# Fitting a nanobody to a MIP18 family-like domain

A protein surface that mixes charged side chains, nonpolar patches and exposed backbone poses a chemical problem: a binder must cover the greasy parts while compensating the polar groups for the water they lose. The site here was such a surface, on a MIP18 family-like domain-containing protein from Candidatus Micrarchaeota.

Target sequence: MLTKKDVVDVLMGCKDPELDADIVNLGLIYGISIAEGKDVKVTLTMTSAMCPVTSLILADAQLRLEGLPGVGKVELDLVWDPMWNPDMMSDELKYRNT

Starting nanobody: QVQLQESGGGLVQAGGSLRLSCTASGRIYSLYEMGWFRQAPGKEREFVATVNLLVDDMDYADSVKGRFTISRDNAKNTVYLQMNSLKPEDTAVYYCAASRFPVGDGEDYYDYWGQGTQVTVSS

Predicted structure:
Amino acid sequence: MLTKKDVVDVLMGCKDPELDADIVNLGLIYGISIAEGKDVKVTLTMTSAMCPVTSLILADAQLRLEGLPGVGKVELDLVWDPMWNPDMMSDELKYRNT
Amino acid sequence: QVQLQESGGGLVQAGGSLRLSCTASGRIYSLYEMGWFRQAPGKEREFVATVNLLVDDMDYADSVKGRFTISRDNAKNTVYLQMNSLKPEDTAVYYCAASRFPVGDGEDYYDYWGQGTQVTVSS
Repeated sequence: MLTKKDVVDVLMGCKDPELDADIVNLGLIYGISIAEGKDVKVTLTMTSAMCPVTSLILADAQLRLEGLPGVGKVELDLVWDPMWNPDMMSDELKYRNT
Repeated sequence: QVQLQESGGGLVQAGGSLRLSCTASGRIYSLYEMGWFRQAPGKEREFVATVNLLVDDMDYADSVKGRFTISRDNAKNTVYLQMNSLKPEDTAVYYCAASRFPVGDGEDYYDYWGQGTQVTVSS
């Protein structure tokens, strides 16, 4: 059976190419739902509504999740409420380059 | 650096109710989930209930479904556990925990823990 941990671990491999950081540590993953131990829904956002790489990131995340052993349906739900802000990043990432 | 402070524990008769509170302070804006785990004497710590801080999503252990309700007040950075229809087997130290990831019952991903509050349910 898939767990939310399995989903987080996979998504840590999915990077925003402009920020050189994974979407989990950027704070973009708002929620994870797993139905029947296999059907995955991820609620996520982007750093802005005008992010030019949004479709690339979503496609990368979709493909990575579809690679999970035993996974069923994979659904990504892009939301804008609450709006992302930099304070949502992990402390390690937020202060890494200072 | 997140600190969690629990309150609301105590002694209660079976069938009674109790409400636990947990307030987070420090670098709280990177937190995605908060909740409660419990440990009875001589037993492993077990999941009770968690709530996602950003979306409408709660997880409950089967043993507490229908009796316990978790809720949040984001303006106060506080999570509540309303415990109804309490049983002697609910007796434990209840720990508030918080995670930087939306992991539900995934105890290993909870980086921040309170000191615990004792709940004792007498028959």

All structures and changes in binding were predicted, not measured. Each mutant was built on, and compared with, the best design so far, called the reference. Residues are numbered sequentially along each chain, not by an antibody scheme.

## 1. N52D

Asn52, in the binder's CDR2, hydrogen-bonded to the backbone of target Tyr30. Changing it to aspartate was expected to reduce affinity sharply. The mutant could not be placed reliably on the target. Aspartate has much the same shape but is charged and lacks the amide's hydrogen-bond donor, so it probably suited that backbone poorly.

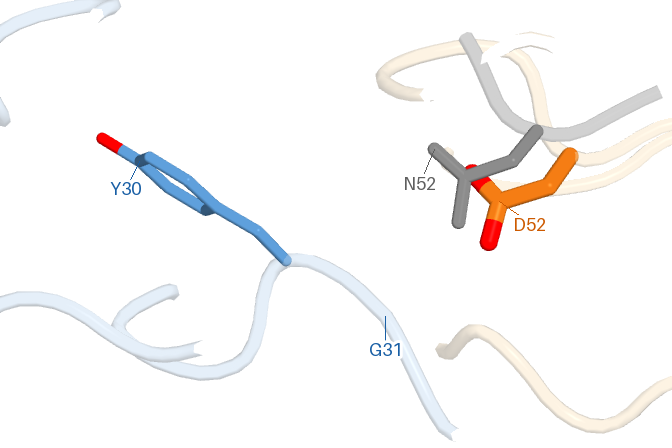
N52D beside target Tyr30 and Gly31, with the old side chain gray, the new one orange and target residues blue. Each close-up shows one of several predicted models, with close polar atoms joined by dashes; the text goes by what most predictions agree on, which may be fewer bonds.

## 2. Y109Q

In CDR3, Tyr109 lay against target Lys5 and hydrogen-bonded to Asp9. The glutamine mutant ranked far lower. It still touched Lys5 but lost the bond to Asp9, and CDR2 lost contacts with target Pro82 and Lys4. A flexible amide apparently could not replace a ring that supplied both a packing surface and a well-placed hydroxyl.

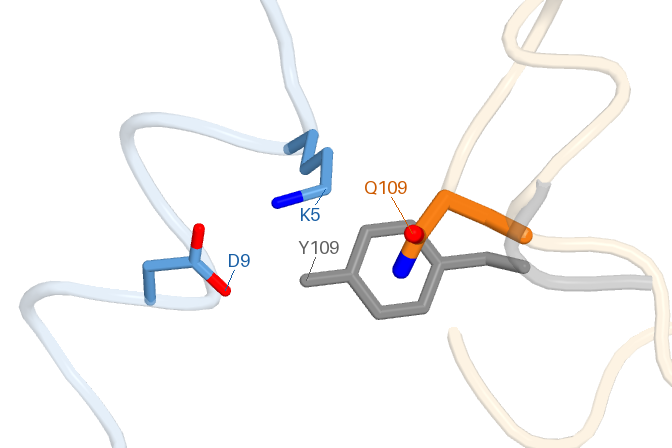
Y109Q with target Lys5 and Asp9.

## 3. L54G

Leu54 of CDR2 rested on target Tyr30 and Pro82. With glycine there, the nanobody was expected to be a much weaker binder. No dependable model of the complex emerged, but removing the side chain presumably uncovered the tyrosine ring and may have loosened the loop.

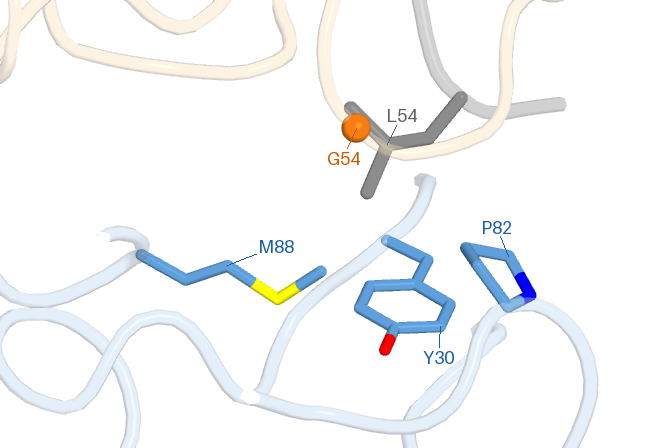
L54G near target Tyr30, Pro82 and Met88.

## 4. Y109R

Binder Tyr109, the partner of target Lys5 and Asp9, was next changed to arginine. This was expected to hurt badly, and the mutant found no convincing position on the target. Arginine could in principle pair with Asp9, but losing the ring and bringing positive charge near Lys5 may have outweighed that.

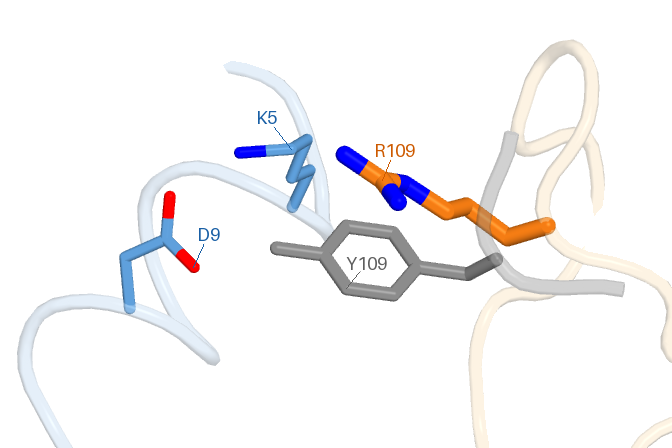
Y109R with target Lys5 and Asp9.

## 5. Y29A

Tyr29 in CDR1 only grazed target Asp87 and Met88. The alanine mutant ranked higher and became the reference. Its methyl group sat against Asp87, suggesting that the large ring had contributed little and that a small residue let the loop settle more comfortably.

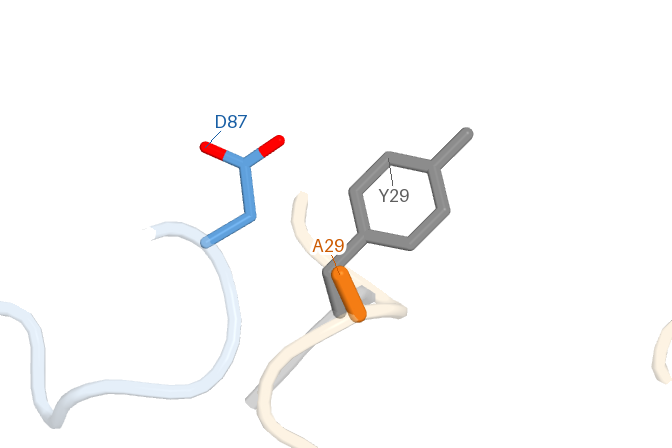
Y29A beside target Asp87.

## 6. A29R+R100L

Binder Ala29 touched target Asp87, while Arg100 in CDR3 formed a salt bridge with target Glu92. Changing them to arginine and leucine, respectively, was expected to reduce affinity greatly. Neither new residue held a steady contact, the nanobody shifted, and its Arg27 came away from target Asp87, Met89 and Asp91. Renewed bulk at position 29, a nonpolar residue facing acidic ones, or both could have been responsible.

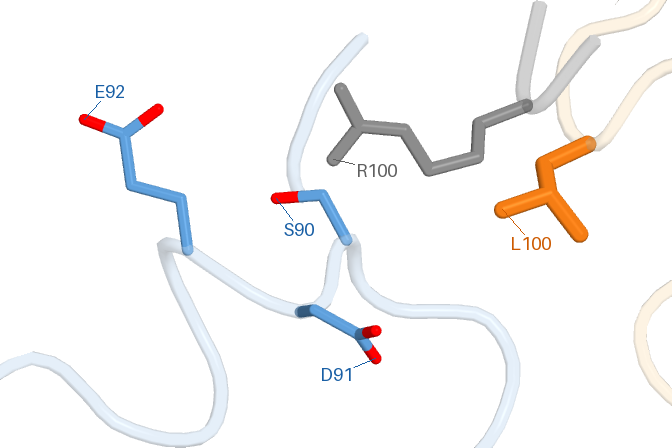
R100L with target Ser90, Asp91 and Glu92.

## 7. V103D

Val103 of CDR3 made a nonpolar contact with target Val8. The aspartate mutant ranked far below the reference. Asp103 scarcely reached Val8, and the binder moved, gaining a salt bridge from its Arg100 to target Asp91 while losing Arg27 contacts. The likely cost was putting a carboxylate against a hydrophobic patch.

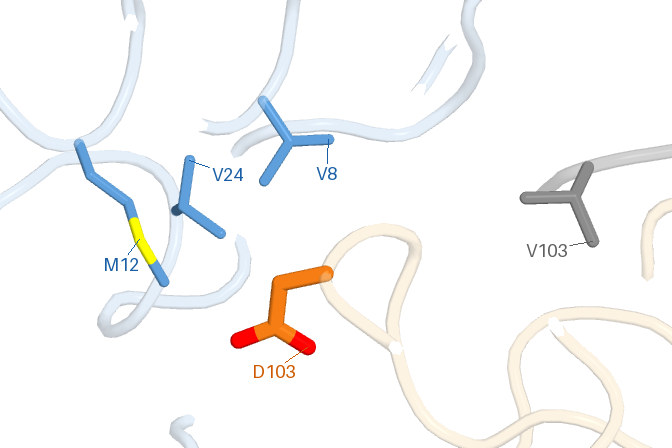
V103D with target Val8, Met12 and Val24, the old binder superimposed on the new pose.

## 8. Y32R

In CDR1, Tyr32 hydrogen-bonded to the backbone of target Gly27 and lay against Gly27, Ile29 and Tyr30. Arginine here was expected to enhance affinity, and it joined Y29A in the reference. Arg32 bonded to the backbones of both Gly27 and Ile29 while still touching Tyr30. Its guanidinium group probably suited the exposed carbonyls, although binder Leu54, Pro102 and Tyr109 each gave up some packing.

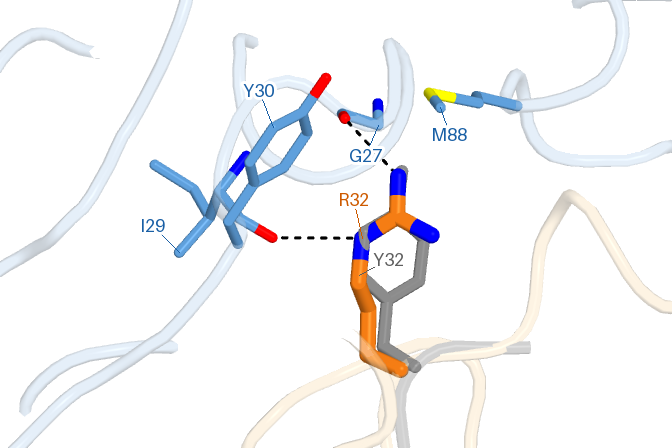
Y32R with target Gly27, Ile29, Tyr30 and Met88.

## 9. L54F

Binder Leu54 now touched only target Tyr30. Phenylalanine left predicted affinity about the same, so leucine stayed. The ring reached target Pro82 and Met88 as well, but covering Tyr30 seemed to be most of what this position had to offer.

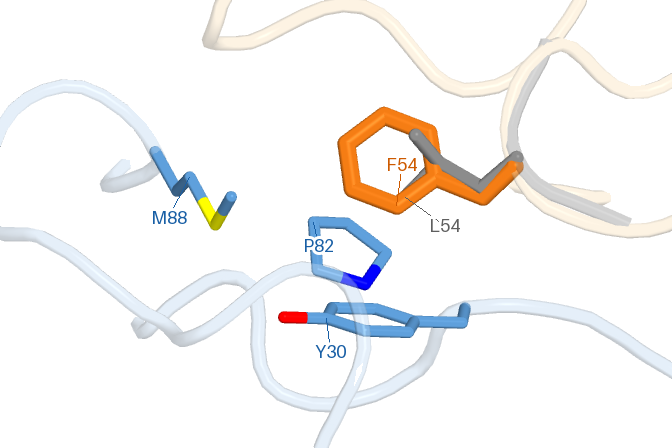
L54F near target Tyr30, Pro82 and Met88.

## 10. R32K+P102Y

Lysine replaced binder Arg32, which held the backbone of target Gly27 and Ile29, and tyrosine replaced CDR3's Pro102, which fitted against target Ile29, Gly31 and Ile32. The mutant was expected to be a far weaker binder. Lys32 bonded to the backbone of target Met88 instead, and Tyr102 lay on target Ile29 and Tyr30. Losing either the arginine's bonds or the proline's compact fit might have mattered, but their effects could not be separated.

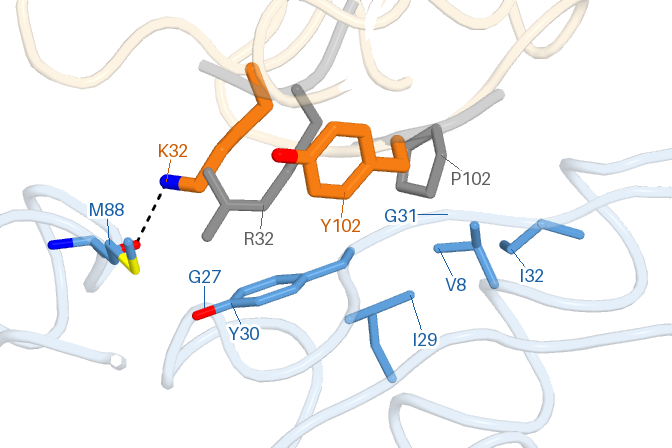
R32K+P102Y among target Val8, Gly27, Ile29, Tyr30, Gly31, Ile32 and Met88.

## 11. R32T+Y112K

Here binder Arg32, with its backbone bonds, became threonine, and CDR3's Tyr112, which just brushed target Asp91, became lysine. The pair ranked about level with the reference and was not kept. Thr32 hardly reached target Ile29 and Tyr30, and Lys112 had no stable partner. New packing by binder Val55, Phe101 and Tyr109 may have compensated; at least in this combination, the arginine's bonds were dispensable.

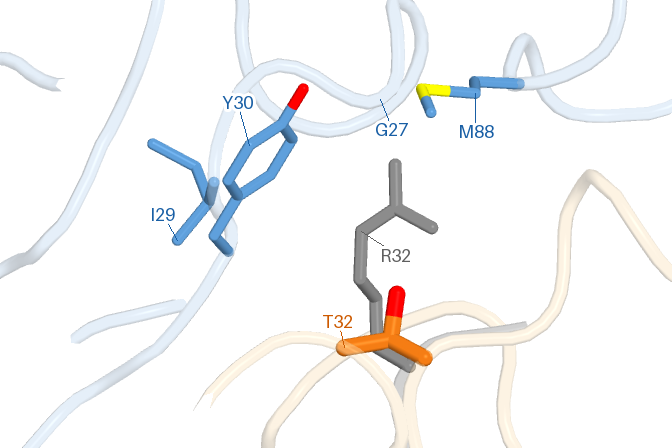
R32T with target Gly27, Ile29, Tyr30 and Met88.

## 12. D57S

Asp57 in CDR2 formed a salt bridge with target Lys4. Serine was expected neither to help nor to hurt, and aspartate was retained. Ser57 hydrogen-bonded to the same lysine, which perhaps sufficed because binder Asp59 still supplied a negative charge.

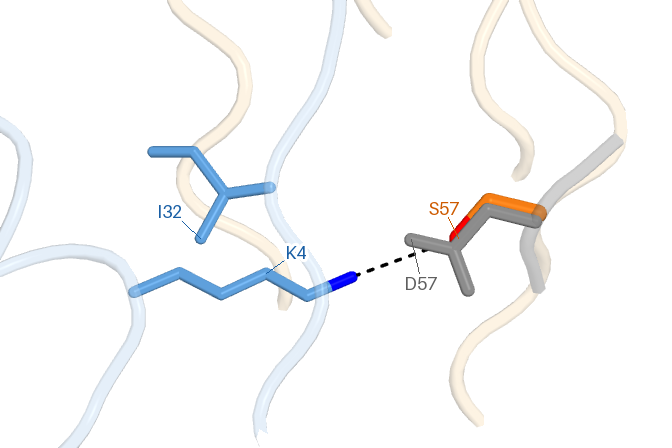
D57S beside target Lys4 and Ile32.

## 13. L54I

Binder Leu54, lying on target Tyr30, was changed to isoleucine. The ranking barely moved, and the reference stood. Ile54 touched both Tyr30 and target Pro82. Taken with glycine and phenylalanine, this suggested that the position needed hydrophobic bulk but was tolerant about its shape.

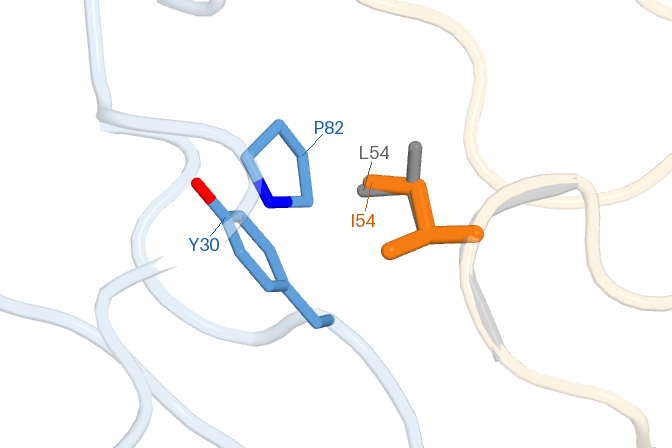
L54I with target Tyr30 and Pro82.

## 14. R32W

Tryptophan took the place of binder Arg32, the hydrogen-bonding partner of target Gly27 and Ile29. This change was expected to hurt severely. Trp32 leaned on target Tyr30 and Met88 without those backbone bonds, and binder Arg27 lost contacts. Since the threonine mutant had managed without the bonds, the indole's rigid bulk was the likelier trouble.

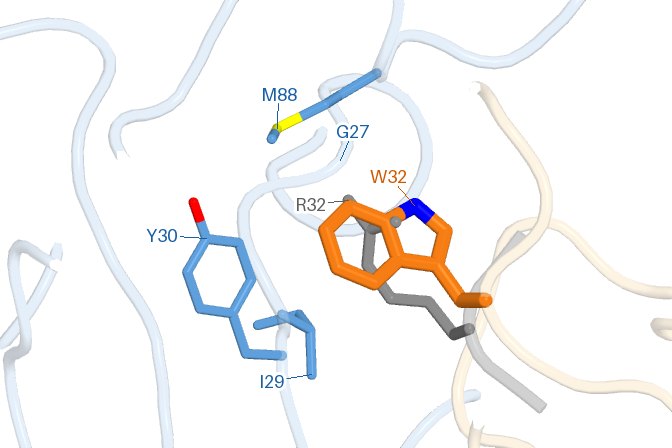
R32W with target Gly27, Ile29, Tyr30 and Met88.

## 15. N52F

Binder Asn52 still bonded to the backbone of target Tyr30. The phenylalanine mutant ranked lower. Its ring contacted target Lys4, Gly31 and Ile32, but the hydrogen bond was gone, and binder Tyr109 lost packing against target Asp9 and Met12. As with aspartate, the result pointed to a neutral amide as the better match for this backbone.

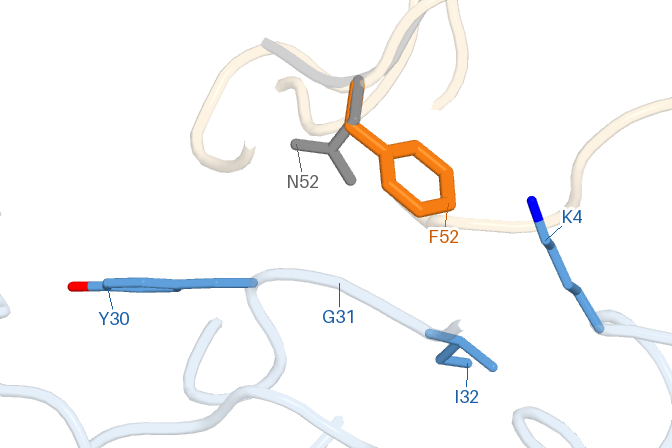
N52F among target Lys4, Tyr30, Gly31 and Ile32.

## 16. R100Q+D108E

In CDR3, Arg100 paired with target Glu92, while Asp108 had no lasting contact. Changing them to glutamine and glutamate, respectively, was expected to give a stronger binder, and both were carried forward. Gln100 lay against target Ser90 and bonded to the backbone of Asp91. Glu108, presumably through its extra methylene, reached target Lys5 and formed a salt bridge. Binder Arg27 exchanged earlier contacts for a hydrogen bond to target Tyr95, so its old arrangement was evidently not essential. The gain could not be assigned to either change alone.

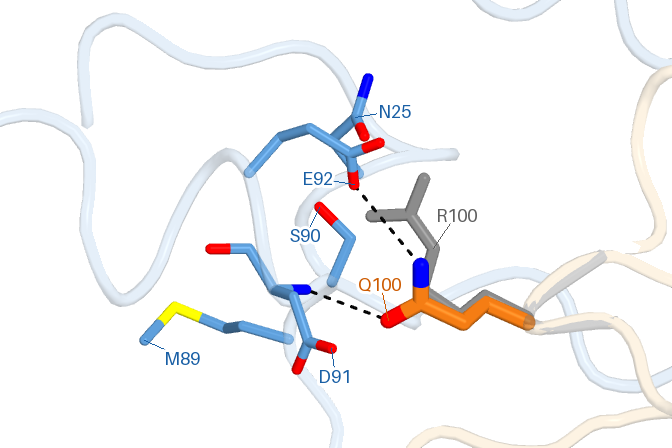
R100Q with target Asn25, Met89, Ser90, Asp91 and Glu92.

## 17. E108I+Y109F

Binder Glu108 paired with target Lys5, and binder Tyr109 covered target Lys5, Asp9 and Met12 while hydrogen-bonding to Asp9. Isoleucine and phenylalanine in their places were expected to reduce affinity steeply. Neither stayed in contact with the target, and binder Asp59 lost its salt bridge to target Lys4. Removing the carboxylate and hydroxyl together probably left this charged helix short of polar partners, though each change's share was unknown.

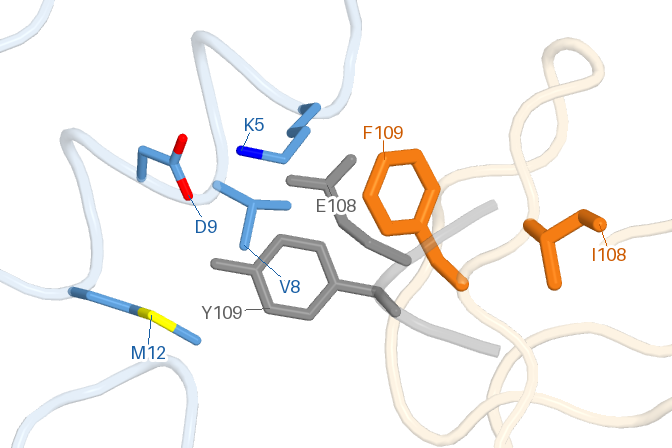
E108I+Y109F with target Lys5, Val8, Asp9 and Met12.

## The final design and what the target wanted

The best design was mutant 16, carrying Y29A+Y32R+R100Q+D108E. It ranked far higher than the starting nanobody, and its interface was predicted with confidence.

Final sequence: QVQLQESGGGLVQAGGSLRLSCTASGRIASLREMGWFRQAPGKEREFVATVNLLVDDMDYADSVKGRFTISRDNAKNTVYLQMNSLKPEDTAVYYCAASQFPVGDGEEYYDYWGQGTQVTVSS

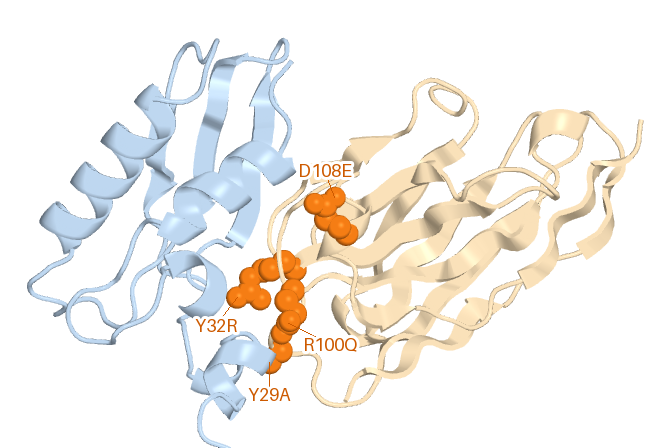
The final complex, with the target pale blue, the binder pale orange and side chains that differ from the start as orange spheres.

Along the target stretch from Gly27 to Ile32, the predictions favored hydrogen bonds to the backbone, from a neutral amide at binder position 52 and arginine at 32, although threonine was tolerated there alongside Y112K. They also favored a substantial hydrophobic residue at 54 over target Tyr30, with leucine, isoleucine and phenylalanine serving about equally. Binder Phe101, Pro102 and Val103 supplied further nonpolar packing, though only Val103 was tested alone.

At the helix bearing target Lys4, Lys5 and Asp9, the preferred binder had tyrosine at 109 and acidic partners for the lysines at 57, 59 and 108, with serine an acceptable alternative at 57. Near target Asp87 to Asp91, it had a small residue at 29 and glutamine at 100, the latter favored in combination with Glu108.

The predictions argued against a carboxylate at binder position 52 or 103, phenylalanine at 52, glycine at 54, tryptophan at 32 and any of the tested replacements for Tyr109. Extra hydrophobic contact alone brought no predicted gain; the favored designs kept the nonpolar patches covered and gave the target's backbone and charges well-matched polar partners.